The target is a DUF2442 domain-containing protein from Rubrivirga.

Target sequence: MALRTIVSARPAHEGVLHVRFASGEERLFDTRPFQRSDFFQRLADPGYFAQVRVEAGTVTWPEGHDFDPGTVFARGEEVGASAGRAR

Starting nanobody, numbered sequentially along the chain: EVQLVESGGGLVQAGGSLGLSCSASGLVFLIKSMGWYRQAPGKQREFVARIKRDGRLFYADTVKGRFTISRDNAKNTVYLQMNSLKPEDTAVYYCSSGVSPFIFYWGQGTLVTVSS

In silico complex, binder last:
Amino acid sequence: MALRTIVSARPAHEGVLHVRFASGEERLFDTRPFQRSDFFQRLADPGYFAQVRVEAGTVTWPEGHDFDPGTVFARGEEVGASAGRAR
Amino acid sequence: EVQLVESGGGLVQAGGSLGLSCSASGLVFLIKSMGWYRQAPGKQREFVARIKRDGRLFYADTVKGRFTISRDNAKNTVYLQMNSLKPEDTAVYYCSSGVSPFIFYWGQGTLVTVSS
Repeated sequence: MALRTIVSARPAHEGVLHVRFASGEERLFDTRPFQRSDFFQRLADPGYFAQVRVEAGTVTWPEGHDFDPGTVFARGEEVGASAGRAR
Repeated sequence: EVQLVESGGGLVQAGGSLGLSCSASGLVFLIKSMGWYRQAPGKQREFVARIKRDGRLFYADTVKGRFTISRDNAKNTVYLQMNSLKPEDTAVYYCSSGVSPFIFYWGQGTLVTVSS
């Protein structure tokens, strides 16, 4: 979990981040399930969502929204070789 | 299982100052952040300020330089010092406490009225 340091993040599409970890792994992290909460509903605003930054190894927004990087890794959909493909 | 109680709201003249406090009780060791939101009549609740467990501070652009959030961890209390108040700061101010991505607690709110 602590080894899942995020080094870059950007919006991929509405409510979804493309993140890269220090390991080189890339994931698509869907924030929309969290947006149903009073706290995270702010992320539904595309202008605000686009202000994401990486701070202290995780994704952070200007009003202090953030996600644990282990959660981002665990819930993220793998990108690169064959995202979403099962054998 | 966190309870939040705000206090300090009232009527104040434009340009004045007011301090709010919010006491947390219950399972306070679960708290990862505490913050303030406000809601004016007919408007959506908006973010004001937040303090994280690690000490990072966040402010809405509309209050930067005028409002200061601080915390006393021994008392599980967060404070909002509001200076240079304007009529547009009139709102019900709510304390919030974040425990997890899905679990947030809210106080009942305290009314701040800023008269011209």

All structures and binding outcomes here are computed predictions, with no affinity measurements behind them.

The first design changes binder Leu30 to Ser in CDR1 and Lys52 to His in CDR2, for a predicted gain in affinity. Position 30 has no steady target contact in either form. His52 keeps the lysine's hydrogen bond to the backbone of target Gly64 and rests against that residue, but gives up a salt bridge to target Asp66. Binder Arg50 also loses its hydrogen bond to the target's Glu63 backbone. These contacts do not clearly explain the gain, and both substitutions enter the running best.

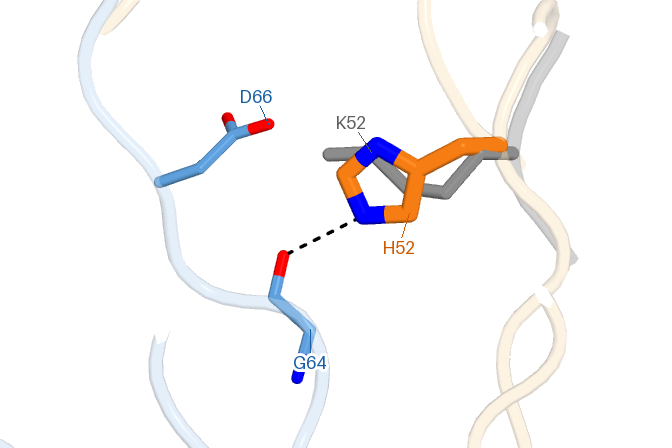
Lys52 to His beside target Gly64 and Asp66, with the old side chain gray, the new one orange and target residues blue. Each close-up shows one of several predicted models, with close polar atoms joined by dashes; some don't hold up in repeat predictions, and the text doesn't count them.

Versus the running best, Phe104 to Glu in CDR3 is predicted to bind about equally well. The phenylalanine lies against target Phe39 and Phe40, while glutamate touches only Phe39. An aromatic ring appears dispensable here, but the running best is unchanged.

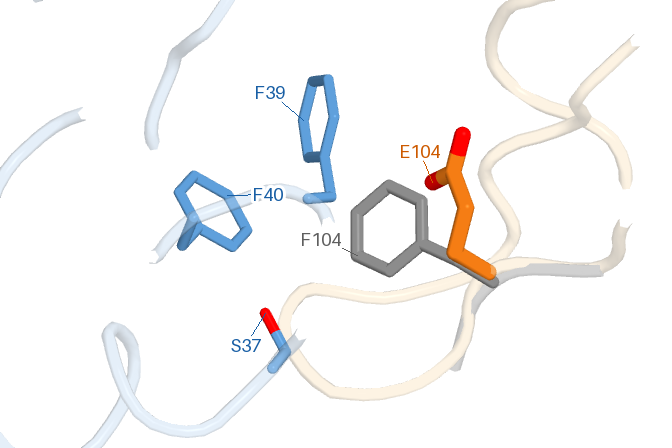
Phe104 to Glu, with target Ser37, Phe39 and Phe40.

Arg56 to Lys in CDR2 leaves the binder less sticky in the model and is set aside. Arginine hydrogen-bonds to target Thr60 and forms a salt bridge with Asp66, whereas lysine only grazes Glu55. Binder Phe58 also loses touch with target Thr60, though Pro101 gains contact with target Phe40. Positive charge alone seems insufficient, perhaps because arginine's broad guanidinium group can reach several partners at once.

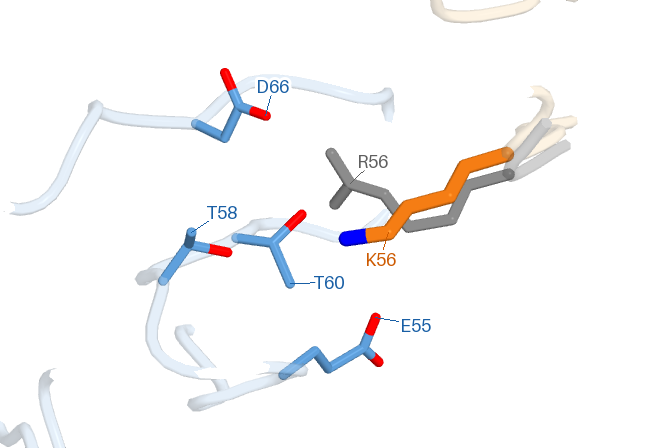
Arg56 to Lys, with target Glu55, Thr58, Thr60 and Asp66.

With the running best as reference, Arg56 to Leu is computed to be far worse and is dropped. No reliable binding pose emerges. Leucine can supply neither the hydrogen bond to target Thr60 nor the salt bridge to Asp66, a likely reason for the loss.

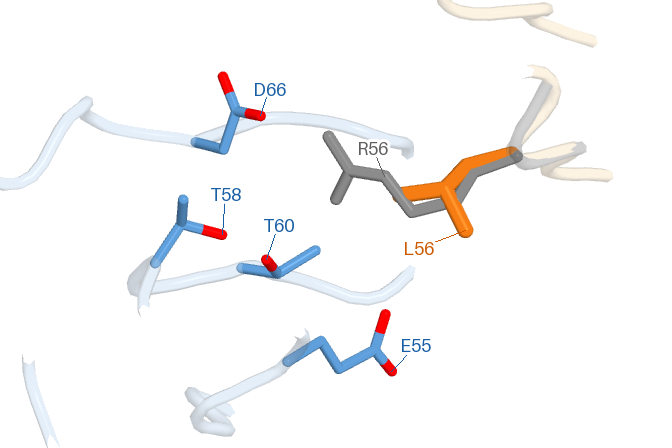
Arg56 to Leu, laid onto the earlier design's pose, with target Glu55, Thr58, Thr60 and Asp66.

The His52 to Tyr variant shows a large predicted loss in affinity and is not kept. Histidine sits against target Gly64 and bonds to its backbone, but with tyrosine the binder cannot be placed confidently. The larger ring may not fit so close to the target's main chain.

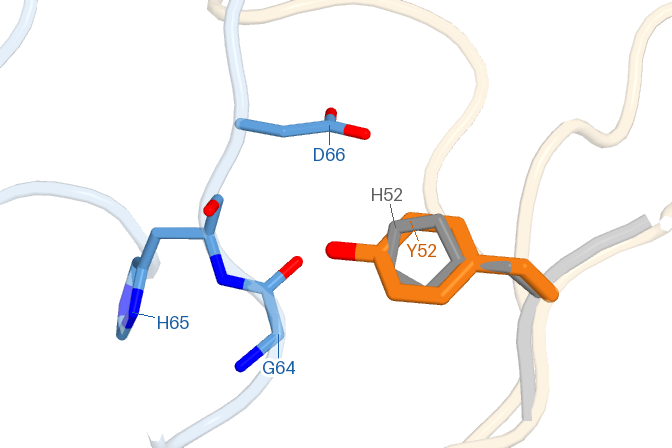
His52 to Tyr, laid onto the earlier design's pose, with target Gly64, His65 and Asp66.

Against the running best, Phe102 to Tyr in CDR3 is expected to bind about as well. The ring still meets target Phe34, and tyrosine adds a hydrogen bond to target Arg75. That bond may only repay the cost of shedding water, and Phe102 stays.

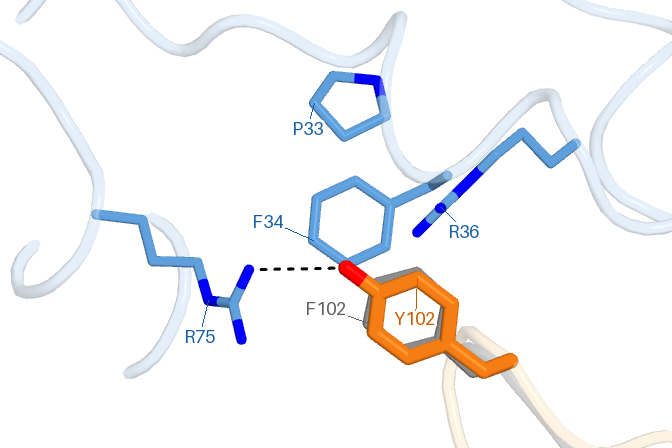
Phe102 to Tyr, with target Pro33, Phe34, Arg36 and Arg75.

Together, Arg50 to Asn and Phe58 to Leu in CDR2 and Phe102 to Lys make the modelled binder much less sticky. In the running best, Arg50 lies against target Phe39 and Gly64, Phe58 covers target Thr60, Glu63 and Gly64, and Phe102 meets target Phe34. The variant has no dependable pose and is discarded, with no one substitution clearly responsible.

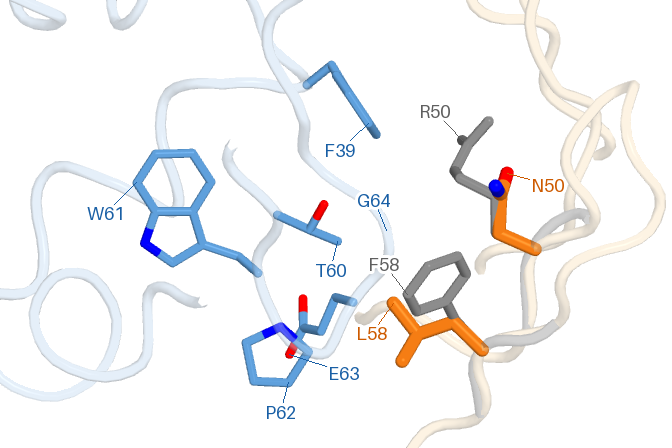
Phe58 to Leu and Arg50 to Asn, laid onto the earlier design's pose, with target Phe39 and Thr60 through Gly64.

Arg50 to Thr, Arg56 to Pro and Phe102 to Asn are jointly computed to be far worse than the running best, which stands. No convincing pose is found. The design removes side chains that meet target Phe39, Asp66 and Phe34, respectively, and their separate costs cannot be told apart.

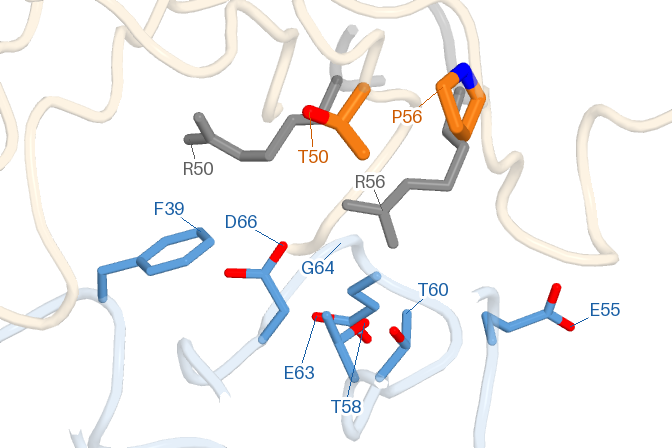
Arg56 to Pro and Arg50 to Thr, with target Phe39, Glu55, Thr58, Thr60, Glu63, Gly64 and Asp66.

The variant combining His52 to Lys with Phe104 to Gln shows no real change in predicted affinity. Lysine restores the salt bridge to target Asp66 and keeps the Gly64 backbone bond, while glutamine touches target Phe39 but not Phe40. Binder Arg50 regains its bond to the target's Glu63 backbone, and binder Pro101 picks up target Ser37 and Phe40. Added contacts need not add up to an advantage, and neither substitution is retained.

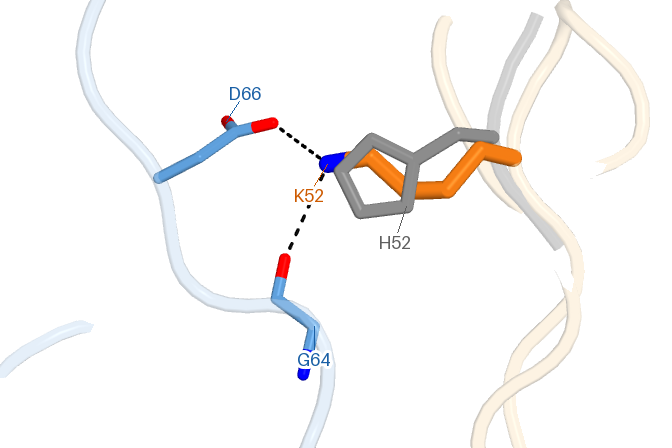
His52 to Lys, with target Gly64 and Asp66.

Versus the running best, Arg50 to His is predicted to bind worse and is left behind. Histidine keeps contact with target Phe39 and hydrogen-bonds to the Glu63 backbone, but no longer lies against Gly64. Binder framework residue Trp106 gains contact with target Asp38. Arginine's length and charge may better suit a site between an aromatic ring and an acidic loop.

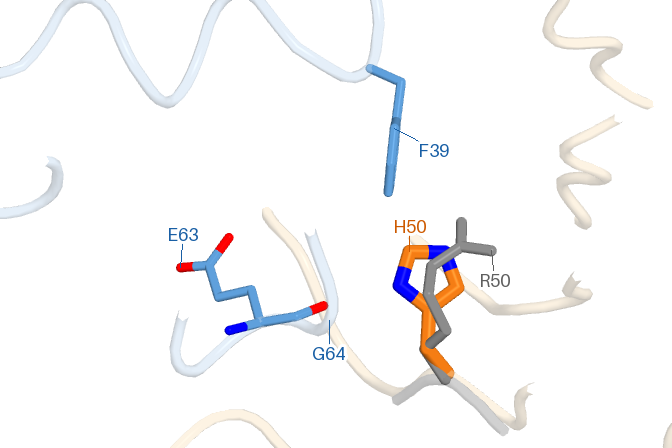
Arg50 to His, with target Phe39, Glu63 and Gly64.

Phe104 to Asp makes the binder stickier in the model and joins the running best. Aspartate gives up target Phe40, still touches Phe39, and hydrogen-bonds to the backbone of Asp38 and Phe39. Binder Pro101 gains a backbone hydrogen bond to target Ser37, while Arg50 loses contact with target Gly64. A short carboxylate is well suited to accepting bonds from exposed amides at the start of a helix, which may explain why the longer glutamate brings no such gain.

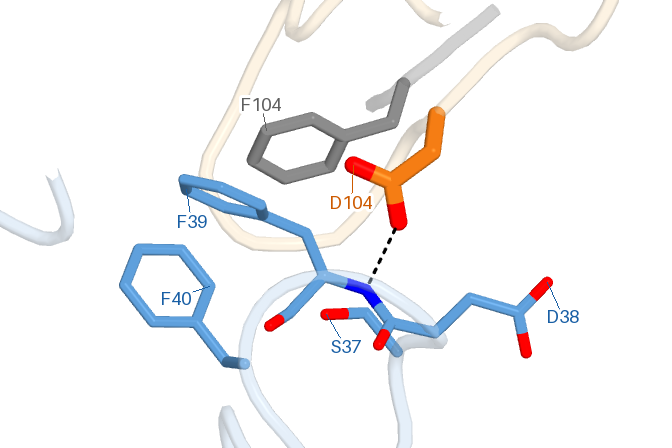
Phe104 to Asp, with target Ser37, Asp38, Phe39 and Phe40.

Relative to this running best, Arg56 to His is computed to be far worse and is not adopted. Arginine forms a salt bridge with target Asp66, whereas the histidine design has no trustworthy pose. Shorter and mostly uncharged, histidine probably cannot replace that pairing.

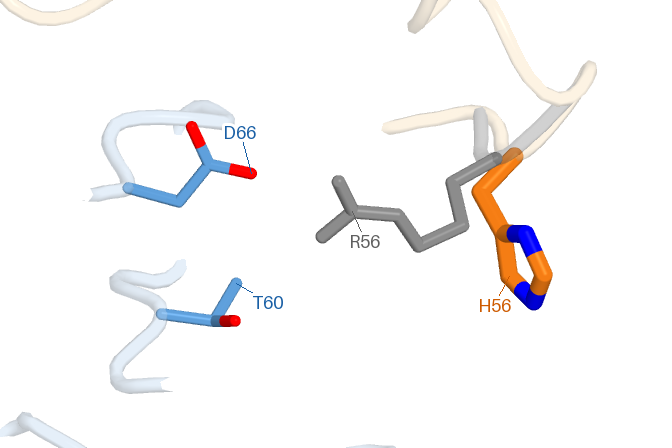
Arg56 to His, laid onto the earlier design's pose, with target Thr60 and Asp66.

The Arg50 to Trp variant brings a large predicted loss in affinity, so arginine stays. It rests on target Phe39, but with tryptophan the binder finds no confident placement. A bulky, rigid ring may crowd a site that a flexible chain can thread.

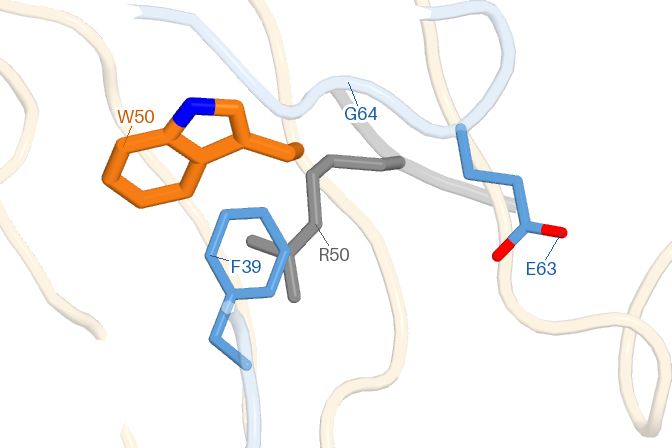
Arg50 to Trp, with target Phe39, Glu63 and Gly64.

Versus the running best, Phe58 to Tyr, together with Gly98 to His and Ile103 to Glu in CDR3, is predicted to bind better. Tyr58 preserves the ring's contacts with target Thr60, Glu63 and Gly64 and adds a hydrogen bond to Glu55. His98 reaches target Phe39, which glycine did not, while position 103 makes no steady contact before or after. Binder Arg50 recovers target Glu63 and Gly64, and Phe102 gains target Ser37. The new hydroxyl and ring are plausible contributors, though neither is tested alone, and all three substitutions carry forward.

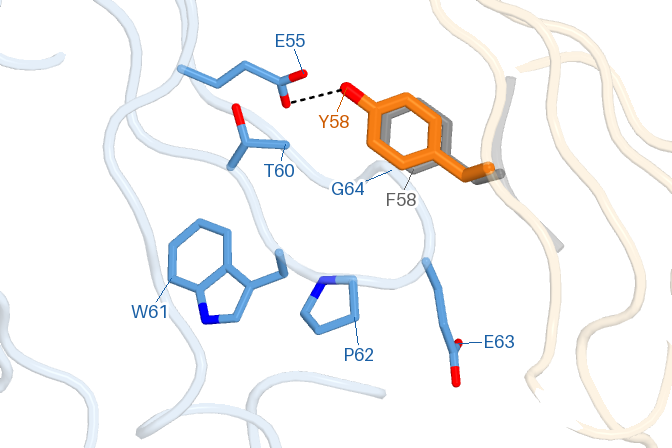
Phe58 to Tyr, with target Glu55 and Thr60 through Gly64.

Arg50 to Ile, Arg56 to Asn and Phe102 to Trp render the modelled binder much less sticky and are dropped. Ile50 keeps only target Phe39, and Asn56 loses the arginine's salt bridges to target Glu55 and Asp66. Trp102 holds target Phe34 and bonds to the Pro33 backbone, but leaves Arg36 and Ser37. Hydrogen bonds gained by binder Asp104 and Trp106 apparently cannot offset the combined losses.

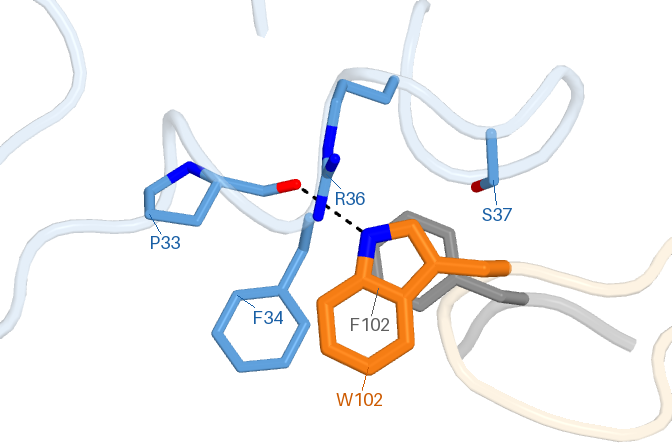
Phe102 to Trp, with target Pro33, Phe34, Arg36 and Ser37.

With the running best as reference, Arg50 to Gln plus Phe102 to Leu is computed to be worse and is not kept. Glutamine only brushes target Phe39 and Glu63, and leucine retains Phe34 without Arg36 or Ser37. Binder Pro101 also loses target Phe40, although Asp104 and Trp106 gain contacts. Either smaller side chain could account for the decline.

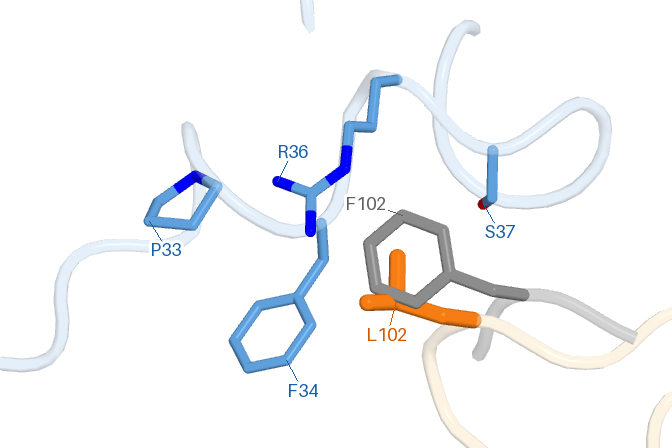
Phe102 to Leu, with target Pro33, Phe34, Arg36 and Ser37.

The variant pairing Tyr58 to Thr with Asp104 to Trp shows a large predicted loss in affinity and is set aside. No reliable pose remains. Threonine lacks the ring that covers target Thr60, Glu63 and Gly64 and the reach to bond with Glu55. Asp104 only skims target Asp38 and Phe39 in the running best, but tryptophan's bulk there could also contribute.

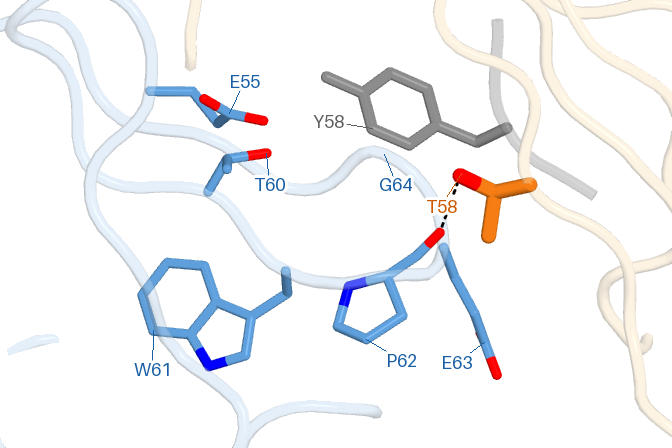
Tyr58 to Thr, with target Glu55 and Thr60 through Gly64.

The best design overall carries Leu30 to Ser, Lys52 to His, Phe58 to Tyr, Gly98 to His, Ile103 to Glu and Phe104 to Asp. It is predicted to bind far better than the start, with moderate confidence in the modelled interface.

Final sequence: EVQLVESGGGLVQAGGSLGLSCSASGLVFSIKSMGWYRQAPGKQREFVARIHRDGRLYYADTVKGRFTISRDNAKNTVYLQMNSLKPEDTAVYYCSSHVSPFEDYWGQGTLVTVSS

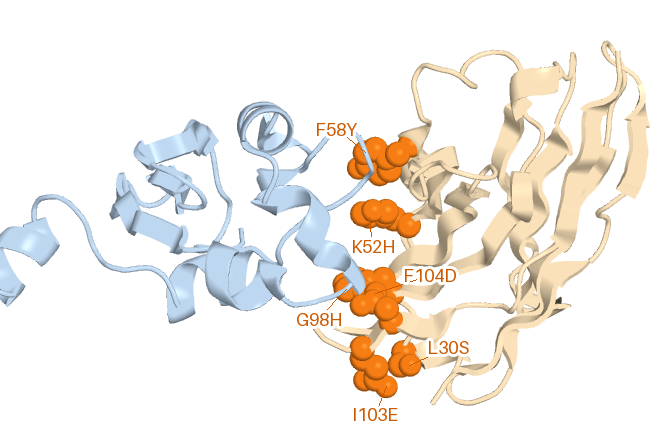
The final complex, with the target pale blue, the binder pale orange and side chains that differ from the start as orange spheres.

The predictions favor a binder that engages two target patches. The acidic strand and loop bearing Glu55, Glu63, Gly64 and Asp66 call for arginines at binder positions 50 and 56 and an aromatic ring at 58, with tyrosine able to bond to target Glu55. Histidine or lysine at binder position 52 serves the target's Gly64 backbone, and framework Phe47 rests on target Glu63.

The helical patch of target Phe34, Phe39 and Phe40 is met by binder Pro101, His98 and a phenylalanine or tyrosine at 102. Aspartate is favored at 104, although its backbone bonds do not persist in the final model. The predictions argue against replacing either arginine, even with lysine at 56, and against tryptophan at 50 or tyrosine at 52. Designs that remove the ring at 58 or 102 also fare poorly, though always alongside other substitutions.